The binder covers a largely acidic surface of strands, loops and a short helical stretch on a Knr4/Smi1-like domain-containing protein from Corynebacterium. All structures and binding effects described here are computed from predictions of the interface, and none is measured.

Target sequence: MINLEDFAGFEDSYAFGKGSRLREIEAGFAEAPAWLPEDFKYLFTQCDRWALVGVEMFSPLPVPYSPDRRALTLNAEFHEDYPGHDDLFAAGEMGDNDYLVLQYVEDAVMCGYFNTEDEEWFGKKFPSLTAWAYACLKANGDPSV

Starting binder: MKKELFRKLKRLFKYFNRSMFRGGKFDPELRRELYDTLYEVLEEAKDDEELRELIEALIEILERGEEKGFTIREKFEVFRLAREILKKLR

Computed backbone of the complex, before any changes:
Amino acid sequence: MINLEDFAGFEDSYAFGKGSRLREIEAGFAEAPAWLPEDFKYLFTQCDRWALVGVEMFSPLPVPYSPDRRALTLNAEFHEDYPGHDDLFAAGEMGDNDYLVLQYVEDAVMCGYFNTEDEEWFGKKFPSLTAWAYACLKANGDPSV
Amino acid sequence: MKKELFRKLKRLFKYFNRSMFRGGKFDPELRRELYDTLYEVLEEAKDDEELRELIEALIEILERGEEKGFTIREKFEVFRLAREILKKLR
Repeated sequence: MINLEDFAGFEDSYAFGKGSRLREIEAGFAEAPAWLPEDFKYLFTQCDRWALVGVEMFSPLPVPYSPDRRALTLNAEFHEDYPGHDDLFAAGEMGDNDYLVLQYVEDAVMCGYFNTEDEEWFGKKFPSLTAWAYACLKANGDPSV
Repeated sequence: MKKELFRKLKRLFKYFNRSMFRGGKFDPELRRELYDTLYEVLEEAKDDEELRELIEALIEILERGEEKGFTIREKFEVFRLAREILKKLR
């Protein structure tokens, strides 16, 4: 589980808003894959928008200043643009057309970067979103190198 | 042509989008390279009004924000504009 207080002093972490009620967040993910992990789903009880090391995470709910940016809407676009990746869920975008993605593999959910030009992973895969987030703290930046 | 500009902007945008959420202090050489590249895309995009509008909007925000600081709305808008510009260039 990610506790945003752990990132309060981290220069590469920018959180905005106080978050939403758990029921609203669960409703926003109602049609998401059943395998979505709790550390991603419950992130937005702590904030409305979060950018970590150049990755803006996708909220299940309308976000301030960008009400159309919802996780399921953006994932519909992701899968339309990049078919053949049904095991992936785009958890965030890097603003350079690459994504942070979650993948369901053998009862685990892996996390890593997805290159849209080549349609493949790049860099290190992490055993969870939480592991990726805290690896950013440990590396004081992008942990994929 | 477009592929070369796309890859150059992709690299520059990765740096600038991250820097935007860190207070918007930019390396002078990368800043110059970004503006040079954006103006090069403007010259190549004279028949694509939508792309020109995206680039002009980005330049306006960057120039204002470097002088007066970036608002929260501008930080997220730069992120969106970068995404849309790259989508039009691929």

The binder is a 90-residue minibinder that meets the target through helix 1 and helix 4. Each variant is made from, and compared with, the current lead, initially the starting binder.

## Variant 1

Changing Phe76 to Asp and Leu86 to Asn, both in helix 4, makes little difference to predicted binding. Phe76 lies against target Tyr14, Arg49 and Glu56, whereas Asp76 forms salt bridges with target Arg49 and Arg69 and a hydrogen bond with Ser66. Asn86 leaves target Asp96, stays against Asn97 and hydrogen-bonds to Tyr82. The new polar bonds may roughly offset the lost packing. Neither change is kept.

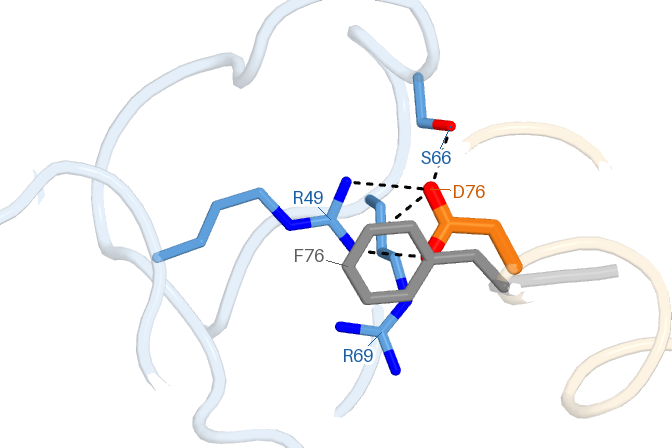
Phe76 to Asp near target Arg49, Ser66 and Arg69, with the old binder overlaid on the new pose (old side chain gray, new orange, target residues blue). Dashes in these pictures mark polar contacts in a single prediction; the text follows the consensus of the predictions, so the two can differ.

## Variant 2

With Phe21 to Leu and Lys75 to Phe, the binder is predicted to bind more readily. In helix 1, Phe21 rests on target Tyr14 and Ala51. The smaller Leu21 fits against Ala51 and Gly54, and its backbone hydrogen-bonds to Tyr14. Position 75 only grazes the target with either side chain, so a closer fit at 21 is the likelier explanation. Both changes enter the current lead.

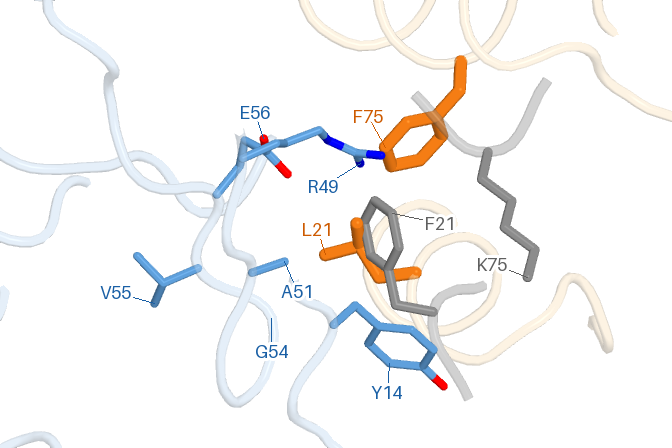
Phe21 to Leu and Lys75 to Phe, with target Tyr14, Arg49, Ala51, Gly54 and Glu56.

## Variant 3

For Lys10 to Leu with Leu86 to Asn, the predicted outcome is much worse binding, and no reliable complex emerges. Lys10 in helix 1 hydrogen-bonds to the backbone of target Asp96 and pairs with Asp98, neither of which a leucine side chain can do. Since Asn86 is tolerated in variant 1, suspicion falls mainly on the loss of this lysine. The current lead stands.

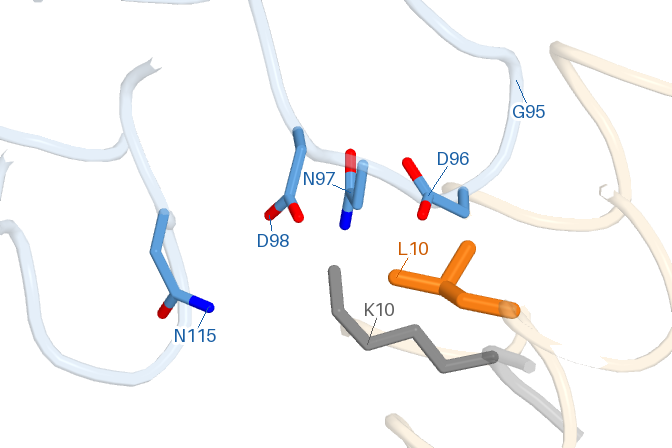
Lys10 to Leu beside target Asp96 and Asp98, with the variant overlaid on the earlier pose.

## Variant 4

Arg22 to Lys, Phe76 to Asp and Arg90 to Lys are together estimated to boost binding. Asp76 again trades aromatic packing for bonds to target Arg49, Arg69 and Ser66. Lys22 keeps the salt bridge to target Asp12 but loses that to Glu11. Terminal Lys90 retains target Thr116 and Glu117 but releases Glu119. Asp76 suits its basic neighbors, yet brings no net gain in variant 1, so the cause is unresolved. All three are carried forward.

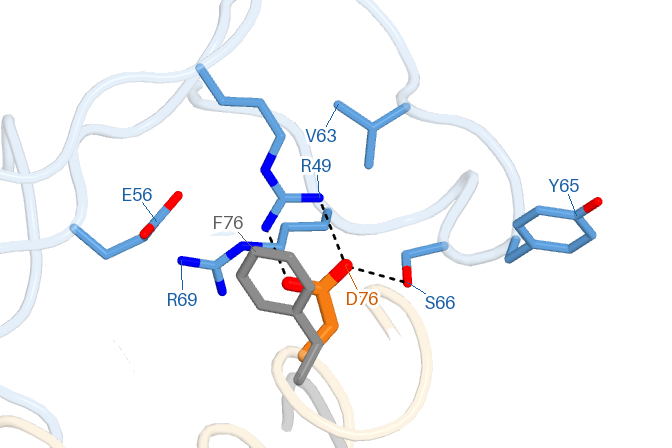
Phe76 to Asp among target Arg49, Glu56, Ser66 and Arg69.

## Variant 5

The effect of Phe6 to Lys and Arg18 to Val is to reduce predicted binding sharply. Arg18 in helix 1 pairs with target Asp12 and lies along Val53 and Gly54, while the short, neutral Val18 scarcely reaches Gly54. Lys6 adds a salt bridge to the target Glu117 that Phe6 rests on, but binder Arg7 loses its own, so the added charge may simply displace another. Both changes are dropped.

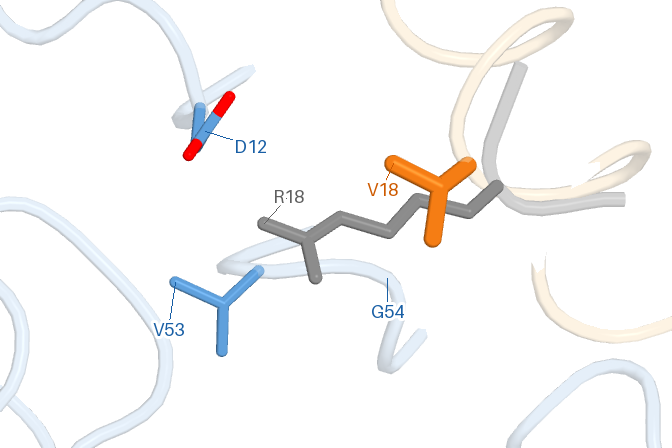
Arg18 to Val beside target Asp12, Val53 and Gly54.

## Variant 6

Changing Arg18 to Lys and Leu86 to Ala makes the binder much weaker in prediction. Lys18 preserves the salt bridge to target Asp12 but not the packing on Val53 and Gly54, suggesting that arginine offers shape as well as charge. Ala86 touches target Asn97 but no longer Asp96, and binder Lys10 loses its hydrogen bond to that same loop. Either change could be responsible, and neither is kept.

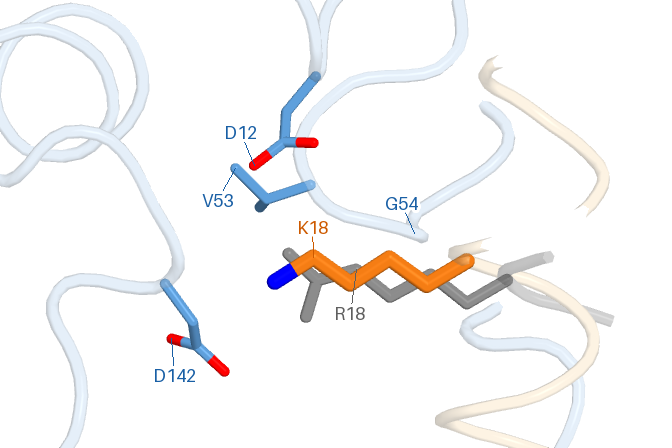
Arg18 to Lys with target Asp12, Val53, Gly54 and Asp142.

## Variant 7

With Phe13 to Leu, Arg18 to His and Lys90 to Asn, the binder is expected to bind far less readily, and its placement becomes uncertain. In the current lead, Phe13 rests on target Asp96, Arg18 pairs with Asp12 and Lys90 reaches the Thr116 backbone. Histidine is shorter than arginine and mostly uncharged, so it probably cannot sustain the salt bridge, though the other changes may contribute. The current lead is retained.

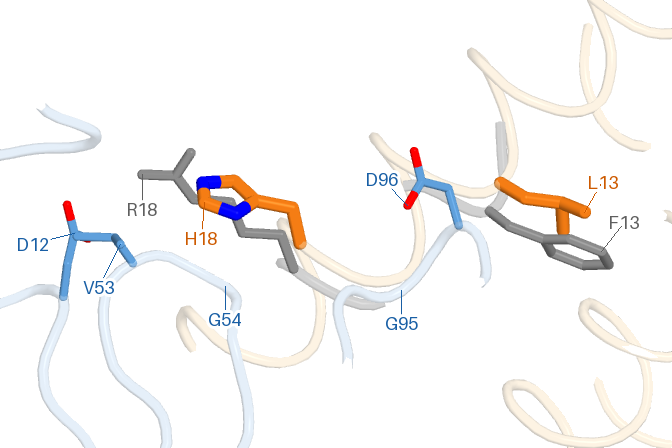
Arg18 to His and Phe13 to Leu, with target Asp12, Val53, Gly54, Gly95 and Asp96.

## Variant 8

The computed verdict on Phe6 to Ser, Phe13 to Trp and Leu86 to Met is much worse binding, without a dependable binding mode. Serine removes the ring that covers target Glu117, and tryptophan adds bulk beside target Asp96, possibly crowding that loop. Methionine is the mildest change, replacing the leucine on target Asp96 and Asn97 with a similarly nonpolar chain. None is adopted.

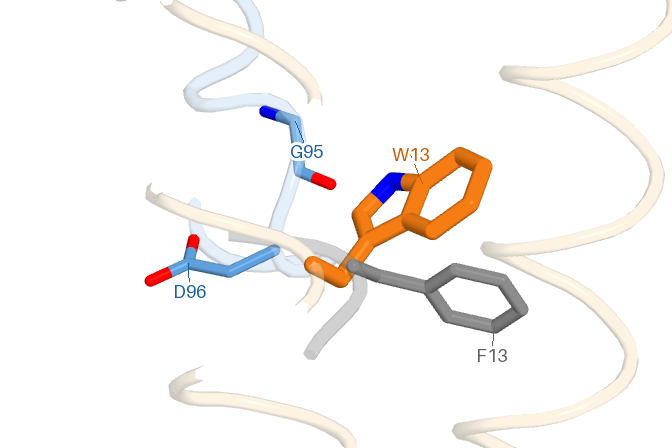
Phe13 to Trp beside target Gly95 and Asp96.

## Variant 9

Asp76 to Phe and Phe79 to Leu are estimated to improve binding. The restored Phe76 gives up two salt bridges but spreads across target Arg49, Glu56, Val63, Ser66 and Arg69, as a flat ring can against long side chains. One helical turn away, position 79 moves from target Glu93 and Gly95 to Glu56 and Glu93. Binder Asn17 now hydrogen-bonds to the backbone of target Gly54 and Met94 instead of Gly95. The smaller Leu79 may help both helices settle, and the pair joins the current lead.

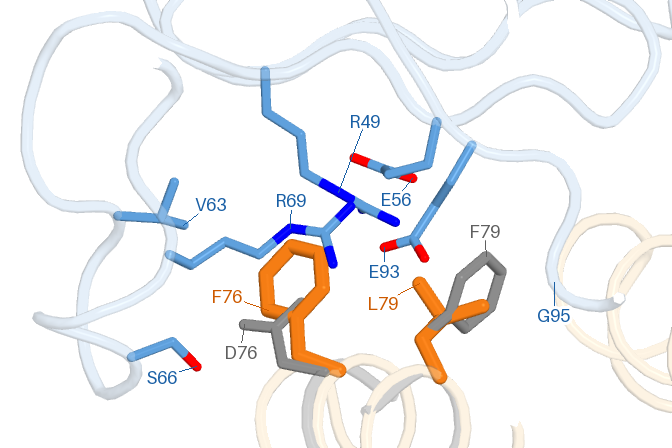
Asp76 to Phe and Phe79 to Leu, with target Arg49, Glu56, Val63, Arg69 and Glu93.

## Variant 10

What Arg18 to Ile, Lys22 to Arg and Arg83 to His do together is greatly reduce predicted binding. Ile18 loses target Asp12 and Val53 and finds no stable partner, while Arg22 simply maintains the lysine's bridge to Asp12. His83 in helix 4 replaces a salt bridge to target Glu93 with hydrogen bonds to Glu77, Glu93 and Asn97. The binder shifts, and these bonds apparently cannot compensate for two lost charges. The changes are discarded.

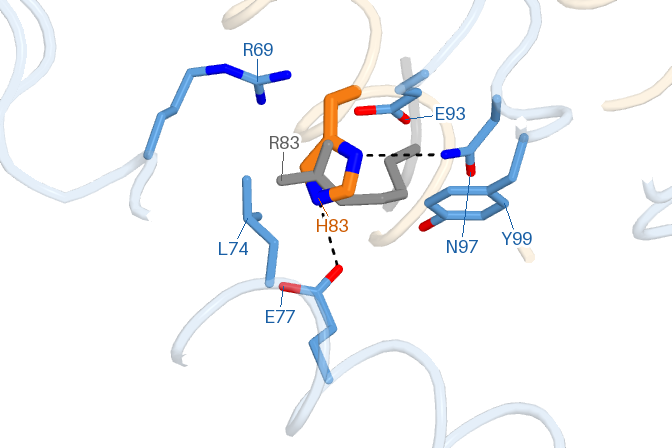
Arg83 to His among target Arg69, Glu77, Glu93 and Asn97.

## Variant 11

Changing Arg83 to Phe and Leu86 to Phe makes predicted binding far poorer, leaving no credible docked structure. Phe83 removes the repulsion between Arg83 and nearby target Arg69, but also the salt bridge to Glu93. Phe86 brings a rigid ring to where leucine meets target Asp96 and Asn97. Bulky neutral groups seem ill suited to this polar patch. The current lead is unchanged.

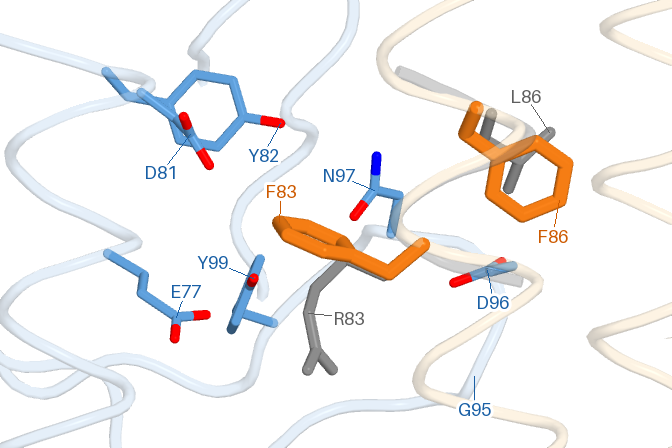
Arg83 to Phe and Leu86 to Phe near target Glu77, Asp96 and Asn97, with the variant overlaid on the earlier pose.

## Variant 12

With Lys14 to Arg, Lys22 to Val, Phe75 to Lys and Leu86 to Met, the binder is predicted to bind more readily. Lys14 merely rests on target Asp96, whereas Arg14, with its broad guanidinium group, bridges Asp96 and Asp98 and lies against Met94. Val22 exchanges a salt bridge for packing on target Asp12 and Tyr14. Lys75 withdraws from target Arg49 and Glu56, and Met86 keeps Asp96 but not Asn97. Arg14 is a plausible source of the gain, although it is not tested alone. All four are carried forward.

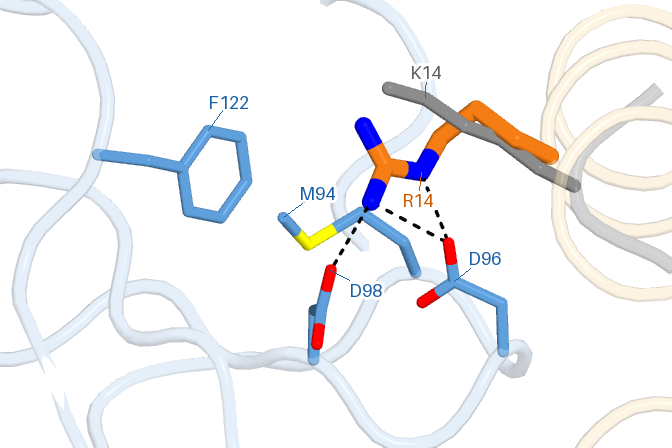
Lys14 to Arg with target Met94, Asp96, Asp98 and Phe122.

## Variant 13

The forecast for Phe13 to Leu, Arg14 to Glu, Arg73 to Trp and Leu79 to Trp is much worse binding, with no trustworthy placement. Glu14 puts a negative charge where arginine pairs with target Asp96 and Asp98, so repulsion is likely. The tryptophans add bulk where Arg73 meets target Tyr65 and Leu79 meets Glu56, while Phe13 has little target contact to lose. None is kept.

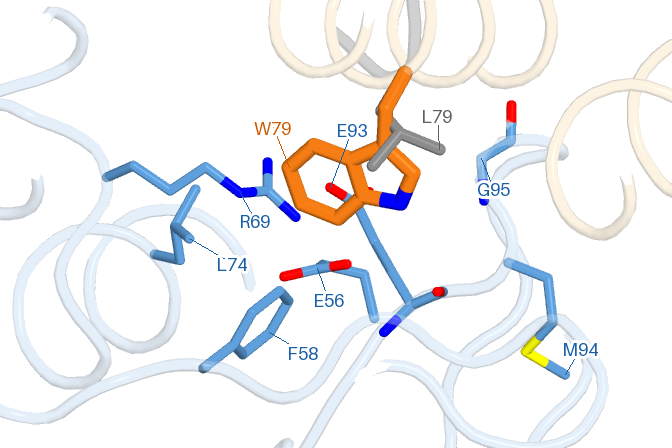
Leu79 to Trp near target Glu56, Glu93 and Met94, with the variant overlaid on the earlier pose.

## Variant 14

Phe6 to Met, Phe13 to Ser, Ala82 to Met and Arg83 to Lys are estimated to diminish binding greatly. Met6 loses target Glu117, and Met82 holds no contact where alanine brushes target Gly95. Ser13 turns a glancing contact into a hydrogen bond to the Gly95 backbone. Lys83 keeps the salt bridge to target Glu93 but loses Glu77 and a backbone hydrogen bond to Gly95. Lysine may be unable to span both glutamates as arginine does. The current lead stands.

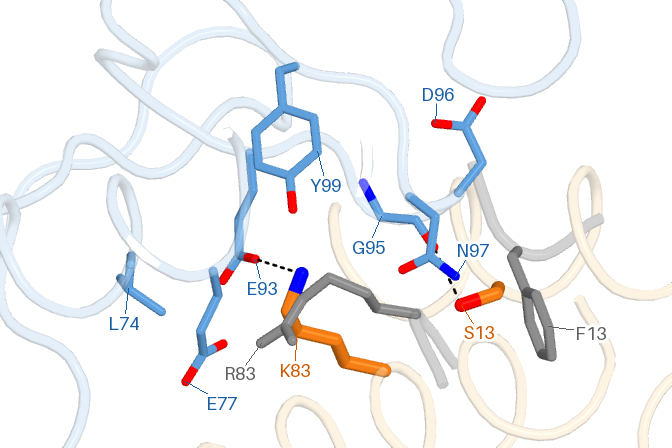
Arg83 to Lys and Phe13 to Ser, with target Glu77, Glu93, Gly95 and Asp96.

## Variant 15

The effect of Arg14 to Asn and Arg83 to His is a steep fall in predicted binding. The arginines' salt bridges to target Asp96, Asp98, Glu77 and Glu93 all disappear. The binder shifts so that His83 lies on target Tyr65 and Asn14 only skims it, and binder Arg18 loses target Asp12. The two arginines thus appear to hold the helices in register. Both changes are dropped.

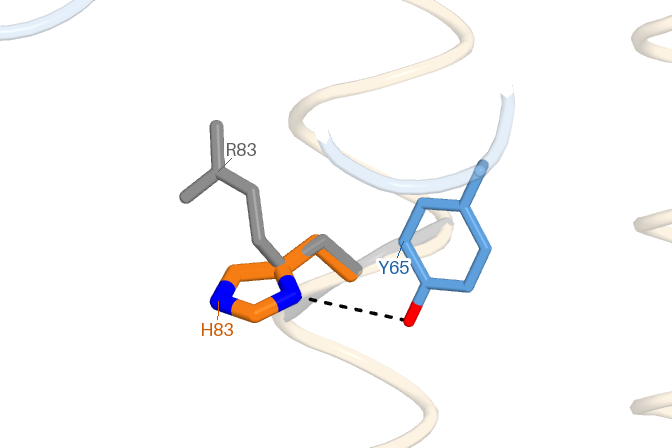
Arg83 to His beside target Tyr65, with the old binder overlaid on the new pose.

## Variant 16

Changing Phe6 to Trp, Arg14 to His, Ile72 to Lys and Arg83 to Ala makes the binder far weaker in prediction, and no convincing complex forms. Trp6 enlarges the ring at target Glu117, and Lys72 replaces a residue with no lasting target contact. The likelier cause is again the removal of both arginines from their acidic partners. None is adopted.

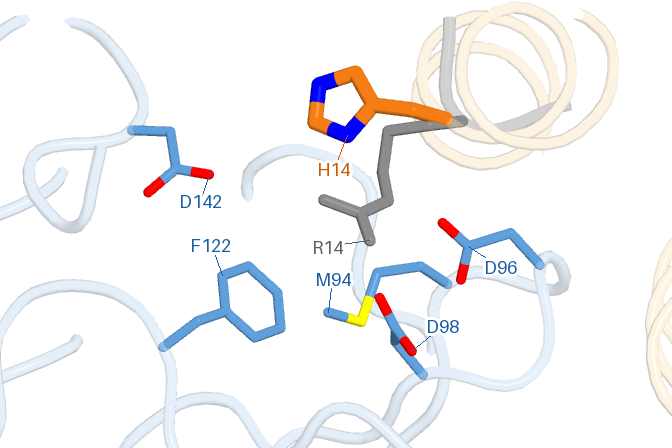
Arg14 to His near target Met94, Asp96 and Asp98, with the variant overlaid on the earlier pose.

## What the target favors

Variant 12 is the best design overall, with a confidently modelled interface and much better predicted binding than the start. Its net changes are Lys14 to Arg, Phe21 to Leu, Arg22 to Val, Phe79 to Leu, Leu86 to Met and Arg90 to Lys.

Final binder: MKKELFRKLKRLFRYFNRSMLVGGKFDPELRRELYDTLYEVLEEAKDDEELRELIEALIEILERGEEKGFTIREKFEVLRLAREIMKKLK

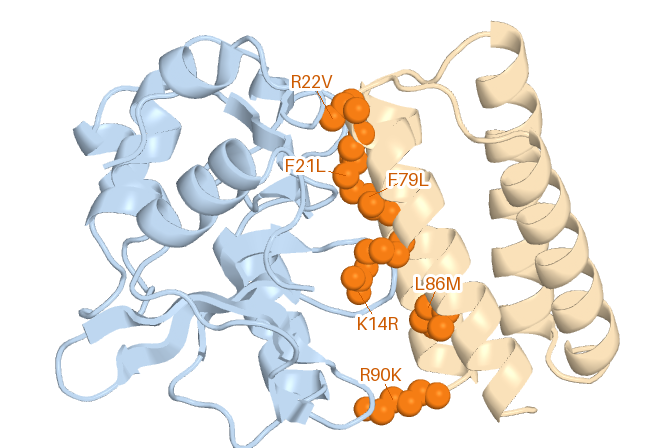
The final complex, with the target pale blue, the binder pale orange and side chains that differ from the start as orange spheres.

Because every variant combines changes, single-position preferences remain inferences. The predictions favor long, positive binder side chains facing the target's carboxylates: Lys10 and Arg14 at Asp96 and Asp98, Arg18 at Asp12, and Arg83 between Glu77 and Glu93. Every variant replacing Arg18 or Arg83 fares much worse, even with lysine.

Around these charges, the predictions favor moderately sized nonpolar residues: leucine at 21 and 79, valine at 22, and leucine or methionine at 86. Position 76, facing target Arg49 and Arg69, accepts aspartate or phenylalanine, the latter paired with Leu79 in the best design. Phe6 and Phe13 are best left alone, although their sparse target contacts do not explain why. The predictions argue against short, neutral or acidic replacements at the four basic positions, and against added aromatic bulk beside the target's Gly95 to Asp98 loop.